# Side-chain changes in a minibinder against a DUF3489 protein

The target is a DUF3489 domain-containing protein from Alphaproteobacteria, possibly one domain of it. A 90-residue minibinder starts with its two helices against a mostly helical site that mixes leucines with polar residues.

Target: MAKFKLTDIHKLILSAAATRPDGNLLPPPEGLGELSEMLRTSYGELLQHKFAMEVETGDQTQVWRIGEGKTFGLIITDKGKAAAGEVQPPTAKPVKKIDMVLDMLRREQGATLAELIDATGWLPHTTRAALTGLRKKGHILEKATRDGATCYATMAVA

Starting binder: SRRRRRLRYIERLLRSLLRHLRRSRRMTYRAYRELRRERRELARNGRASGRELREYDRELRELRMEYRLLARAYRSVRRWYREVVRRRRQ

A model of the two together, with the target as the first chain:
Amino acid sequence: MAKFKLTDIHKLILSAAATRPDGNLLPPPEGLGELSEMLRTSYGELLQHKFAMEVETGDQTQVWRIGEGKTFGLIITDKGKAAAGEVQPPTAKPVKKIDMVLDMLRREQGATLAELIDATGWLPHTTRAALTGLRKKGHILEKATRDGATCYATMAVA
Amino acid sequence: SRRRRRLRYIERLLRSLLRHLRRSRRMTYRAYRELRRERRELARNGRASGRELREYDRELRELRMEYRLLARAYRSVRRWYREVVRRRRQ
Repeated sequence: MAKFKLTDIHKLILSAAATRPDGNLLPPPEGLGELSEMLRTSYGELLQHKFAMEVETGDQTQVWRIGEGKTFGLIITDKGKAAAGEVQPPTAKPVKKIDMVLDMLRREQGATLAELIDATGWLPHTTRAALTGLRKKGHILEKATRDGATCYATMAVA
Repeated sequence: SRRRRRLRYIERLLRSLLRHLRRSRRMTYRAYRELRRERRELARNGRASGRELREYDRELRELRMEYRLLARAYRSVRRWYREVVRRRRQ
């Protein structure tokens, strides 16, 4: 199982939320607005890994999702605040992430897009482009469904 | 100060994100160019059906859309980066 690692987008969201009196993750920081789909994914990951929590909200500008007849926002947790203040130097390693992607795709279970994103640290759109590039270079990518998510796998490449 | 340290932190994150977006755009552009060349070759040689060519065209449109999205994101993040640098230097 791939270990979750915060991206720069996650850190920017958390840093902004940590400065807000109510800890709200929404609205997104200035400048990230054009990332729309990537932001939604990033917020979901922060919630999934407990850097944020859902709270009911009456403020339309803070709505993350609507469900159960209610509207919910996202508030930073103590885990999120700790991550927002943490400075970690990036470790540059001469590792080709595309080779990591290929290794994951060759596994018996393959990999979902989310798993590939977690492993590479790439943005979702970048990850999709990489898969397209692999197919164009002759890799055969099979698509399947695993637990409701699209899963990709490659057969042995010549 | 605390404010200046925070601005330096944000500046580092934005610089890293800009590098990533730039690299992603380059990868997308290269994939687009390679696919377009393949499509052109197949069409010239008569080796592909109309359905095959339309599939190539669909994928080319997806890559072009991805490139445009990354370009917009890059410009928006760059604007924020420049503002952070300006504020840090004040």

All structures and effects here are computed, not measured. Each mutant is compared with the parent sequence, the best design up to that point, and changes always refer to the binder.

## 1. A73G

A73, in binder helix 2, packs against target L35. With A73G, the design is likely a better binder than the parent sequence. The pose shifts, and glycine only grazes target E34 and L35. Losing the methyl group may let the helix settle more favorably. A73G is carried forward.

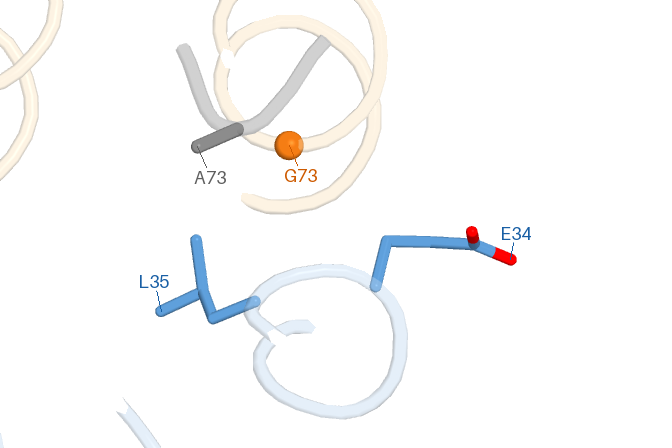
A73G beside target E34 and L35, with the old side chain gray, the new one orange and target residues blue. Each close-up shows one of several predicted models, with close polar atoms joined by dashes; a bond that most other predictions lack is treated as absent in the text.

## 2. R12V + L13F

In helix 1, R12 rests on target P89, and L13 on target D8, K11 and L12. This mutant should bind far less avidly than the parent sequence. No reliable pose emerges. Phenylalanine may fit the leucine's space poorly, though either change could be responsible.

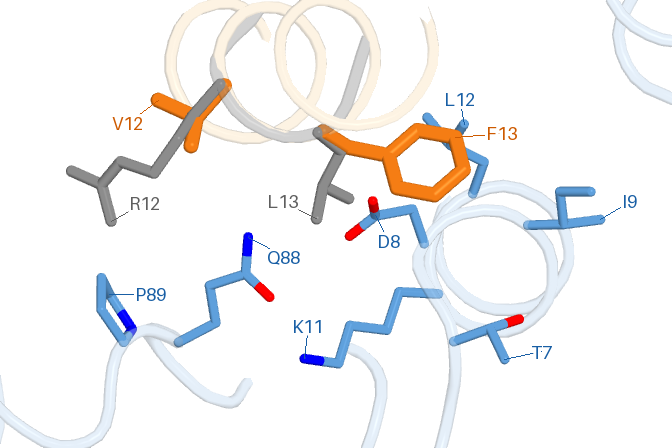
R12V + L13F overlaid on the parent pose, near target D8, K11, L12 and P89.

## 3. L14N + L21F + L69R

Binder L14 packs on target L12, L21 lies against target L35 and M38, and L69 brushes target E34. The changes render the binder much less potent in the prediction, with no dependable placement. Disturbing several leucines at once plausibly spoils the hydrophobic fit.

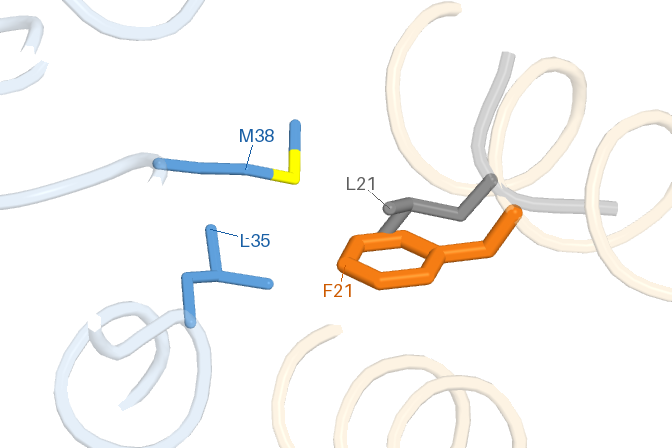
L21F overlaid on the parent pose, beside target L35 and M38.

## 4. I10L + R12N

Binder I10 lightly touches target L12 and S15, while R12 meets target P89. If these changes go ahead, the parent sequence is expected to be the better binder by far. L10 keeps the light contacts, but N12 has no steady partner. The pose moves and binder L21 leaves target L35 and M38, a loss of packing that may explain the drop.

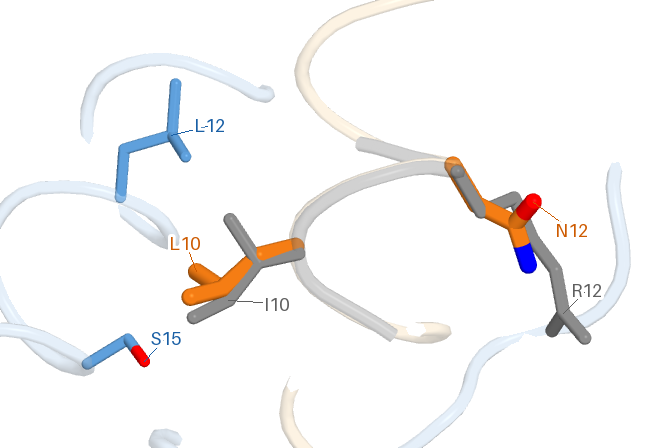
I10L + R12N near target L12 and S15, with the old binder overlaid on the new pose.

## 5. L13Q

Binder L13 sits against target D8, K11 and L12. Given L13Q, the model would expect greatly diminished binding, and it finds no convincing pose. This lone change suggests that a polar amide cannot replace leucine against target L12 and the aliphatic stem of K11.

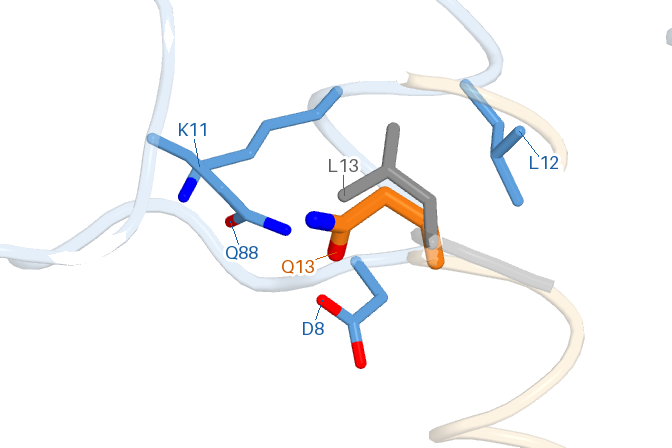
L13Q overlaid on the parent pose, near target D8, K11 and L12.

## 6. Y9W + L13G + G73Q

Binder Y9 skims target K11, E86 and Q88, L13 covers target D8, K11 and L12, and G73 grazes target E34 and L35. Predicted engagement of the target wanes sharply, and the pose is uncertain. Stripping away the L13 side chain could suffice, but added bulk at 9 or 73 may contribute.

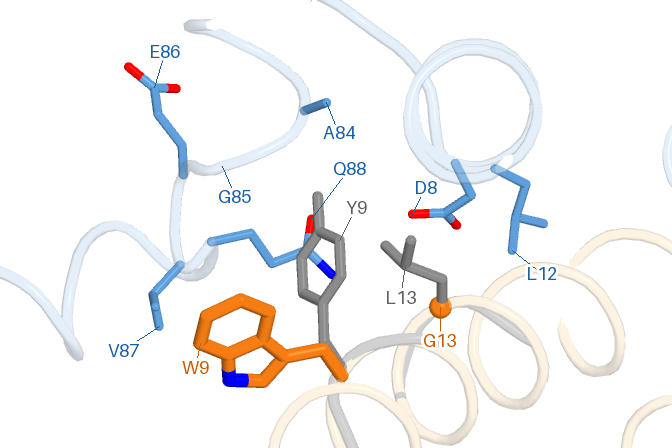
Y9W and L13G overlaid on the parent pose, near target D8, L12, E86 and Q88.

## 7. V77P

V77, in helix 2, makes glancing contact with target G31, L32 and L35. V77P likely gives a poorer binder than the parent sequence. Proline loses the touch on L32, although binder Y9 and S76 gain packing on target G85 and G31, respectively. Lacking a backbone NH, proline probably strains the helix.

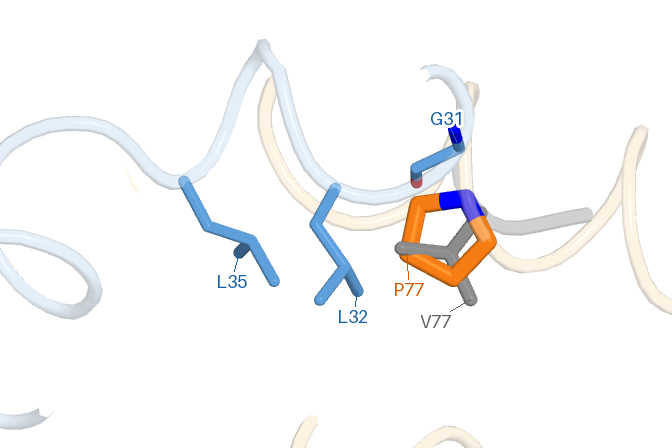
V77P beside target G31, L32 and L35.

## 8. R6Y + I10H + L13K

Binder R6 hydrogen-bonds to the backbone of target S15 and packs on T19. I10 brushes target L12 and S15, and L13 contacts target D8, K11 and L12. The mutant should bind much less avidly than the parent sequence, and it has no trustworthy pose. A charge at 13 may suit target L12 poorly, but the effects cannot be separated.

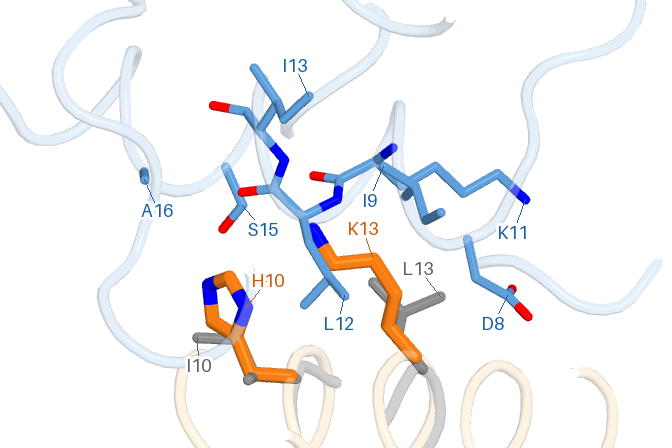
I10H and L13K overlaid on the parent pose, near target D8, K11, L12 and S15.

## 9. Y9F

Binder Y9 has only light contact with target K11, E86 and Q88. Y9F renders the binder far less potent in the model, leaving its placement unresolved. Only a hydroxyl is removed, and the parent's contacts do not explain so large an effect.

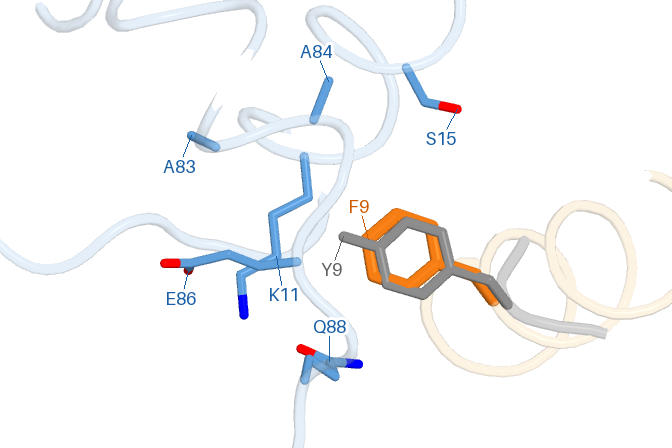
Y9F overlaid on the parent pose, near target K11, E86 and Q88.

## 10. S16E

Binder S16 hydrogen-bonds to target D8. If S16E goes ahead, the parent sequence is predicted to remain much the better binder. No reliable pose forms. Glutamate likely trades a short hydrogen-bond donor for repulsion between like charges.

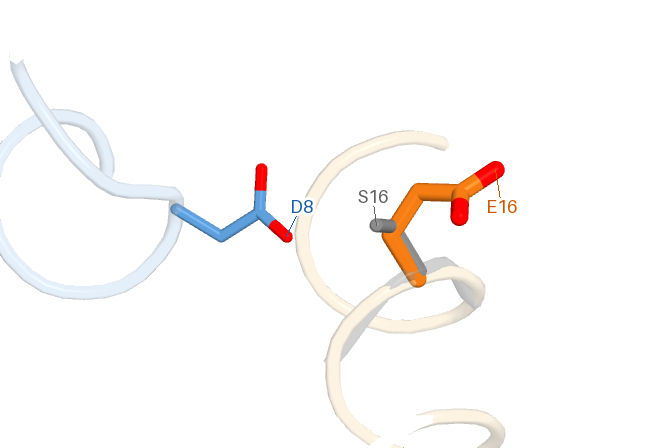
S16E overlaid on the parent pose, beside target D8.

## 11. L14N + S76L

Binder L14 rests on target L12, while S76 hydrogen-bonds to the backbone of target G31 and packs on E34. Given this pair, the model would expect severely diminished binding, with no settled pose. Asparagine is a poor partner for leucine, and L76 has no hydroxyl, so either change could matter.

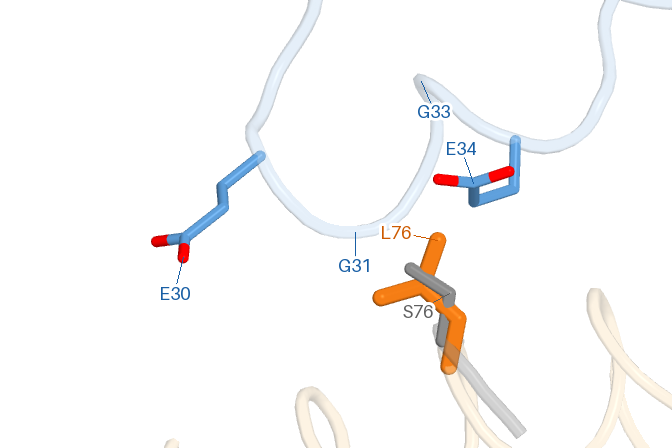
S76L overlaid on the parent pose, near target G31 and E34.

## 12. R23E + L70Y

Neither R23 in helix 1 nor L70 in helix 2 steadily touches the target. With these changes, predicted engagement intensifies. In a shifted pose, Y70 packs on target M38 and L123 and hydrogen-bonds to T126 and the L123 backbone. Binder H20 gains hydrogen bonds to target K97 and the G121 backbone, while E23 still has no steady partner.

Tyrosine's reach and hydroxyl plausibly suit this mixed surface, though the charge reversal at 23 may also help near target lysines. Both changes are carried forward.

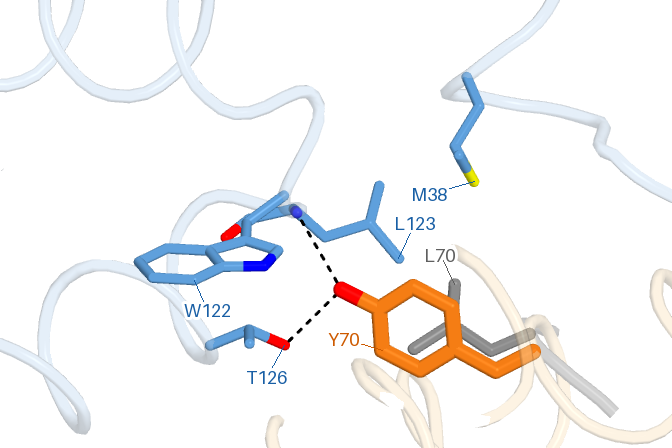
L70Y near target M38, L123 and T126, with the old binder overlaid on the new pose.

## 13. A31L + E66Q + R72L

Binder A31 grazes target A129, and R72 forms a salt bridge with target E34. E66 packs along target L123 to H125 and hydrogen-bonds to T126 and the backbone of H125 and T126. The mutant is likely a far poorer binder than the parent sequence, and its pose is indeterminate. Losing the salt bridge, weakening the acceptor at 66 or crowding A129 could each contribute.

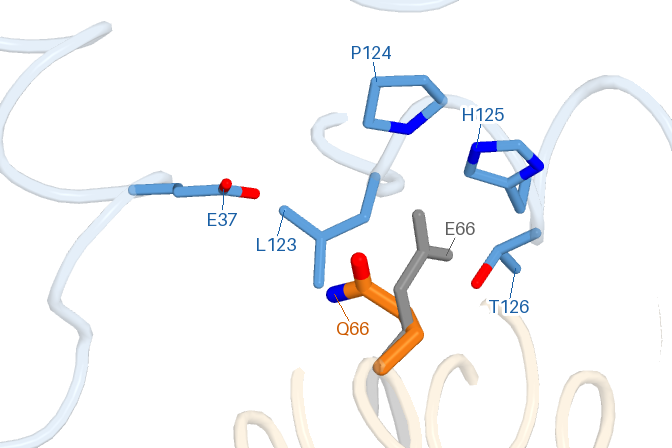
E66Q overlaid on the parent pose, near target L123, P124, H125 and T126.

## 14. R19F + M27I + L69Y

Binder R19 has no steady contact, M27 packs on target W122, and L69 on target L35, M38 and L123. This mutant should bind more avidly than the parent sequence.

F19 lies on target P94, V95 and K96. I27 keeps target W122 and adds T126, A129 and A130. Y69 retains the leucine's partners and hydrogen-bonds to the backbone of target L35, E37 and M38. Binder E23 now reaches target K96 and K97, while H20 gives up its hydrogen bonds but packs on K97. Broader packing probably drives the gain, though no change is tested alone. All three are carried forward.

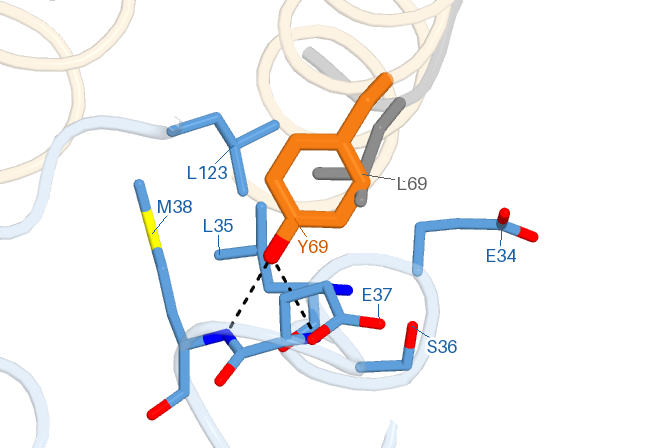
L69Y beside target L35, E37, M38 and L123.

## 15. Y9F + F19Y + E23V

Binder Y9 now packs on target V87 and Q88, and F19 on target P94 to K96. E23 lies against target K96 and K97 and hydrogen-bonds to the backbone of K97 and I98. The changes render the binder less potent in the prediction. F9 merely brushes target K11, and neither Y19 nor V23 holds a steady contact. Releasing the target's 94–98 stretch may account for part of the loss.

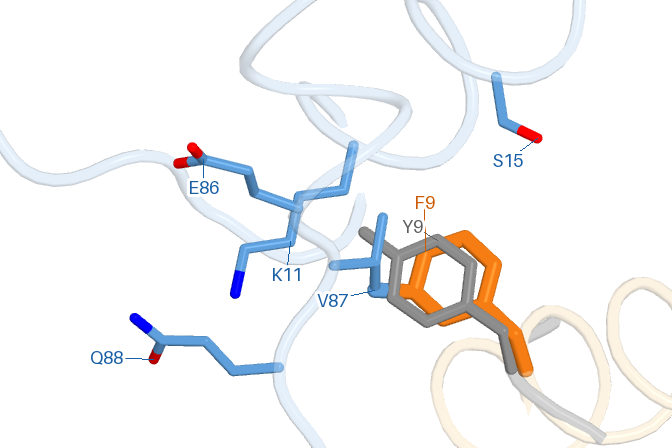
Y9F near target K11, V87 and Q88.

## 16. F19W + E66D + G73A

Binder F19 covers target P94 to K96, E66 hydrogen-bonds to target H125 and T126, and G73 skims target E34 and L35. If these changes go ahead, the parent sequence is expected to be the far better binder.

W19 keeps the same partners, but the shorter D66 loses H125. A73 packs on target L35, while binder L21 loses that residue. Binder T28 gains a hydrogen bond to target T126, but I27 leaves T126 and E23 leaves target I98. Shorter reach at 66 and renewed bulk at 73 are both plausible causes.

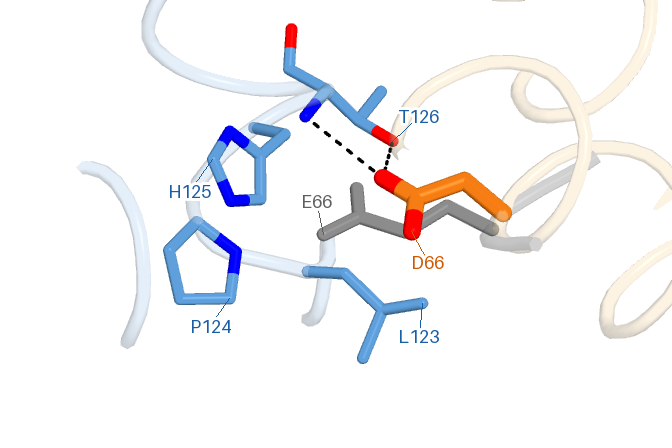
E66D beside target L123, H125 and T126.

## The resulting design

Mutant 14 is the best overall, carrying R19F + R23E + M27I + L69Y + L70Y + A73G. It is predicted to bind far better than the starting design, with a confidently modelled interface.

Final binder: SRRRRRLRYIERLLRSLLFHLRESRRITYRAYRELRRERRELARNGRASGRELREYDRELRELRMEYRYYARGYRSVRRWYREVVRRRRQ

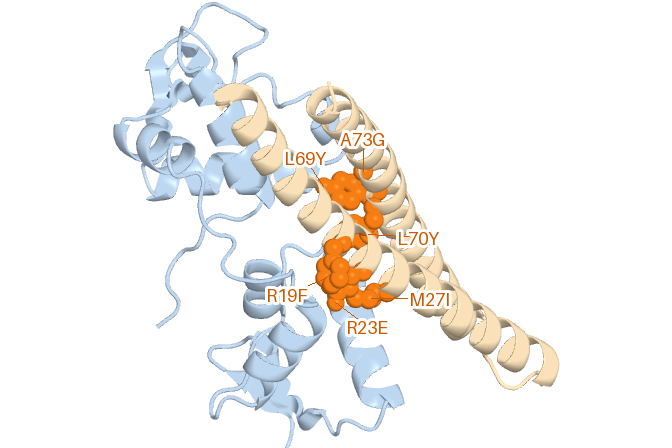
The final complex, with the target pale blue, the binder pale orange and side chains that differ from the start as orange spheres.

## What this target wants

Around target D8 to L12, the predictions favor leucine at binder position 13 and a small hydrogen-bond donor at 16, with tyrosine nearby at 9. Near target L35, they favor glycine at 73. Single changes support each of these preferences.

Evidence for the rest comes from combined changes and modelled contacts. Binder L14, L17, L21 and W80 supply hydrophobic packing, while R72 and S76 hold target E34 and G31. F19 and E23 suit the target's 94–98 stretch, and I27 suits W122 to A130. Tyrosines at 69 and 70 combine packing with backbone hydrogen bonds around target M38 and L123, and glutamate at 66 reaches target H125 and T126.

The predictions disfavor polar replacements at 13, an acid facing target D8, loss of the hydroxyl at 9, proline at 77 and, less certainly, a shorter side chain at 66.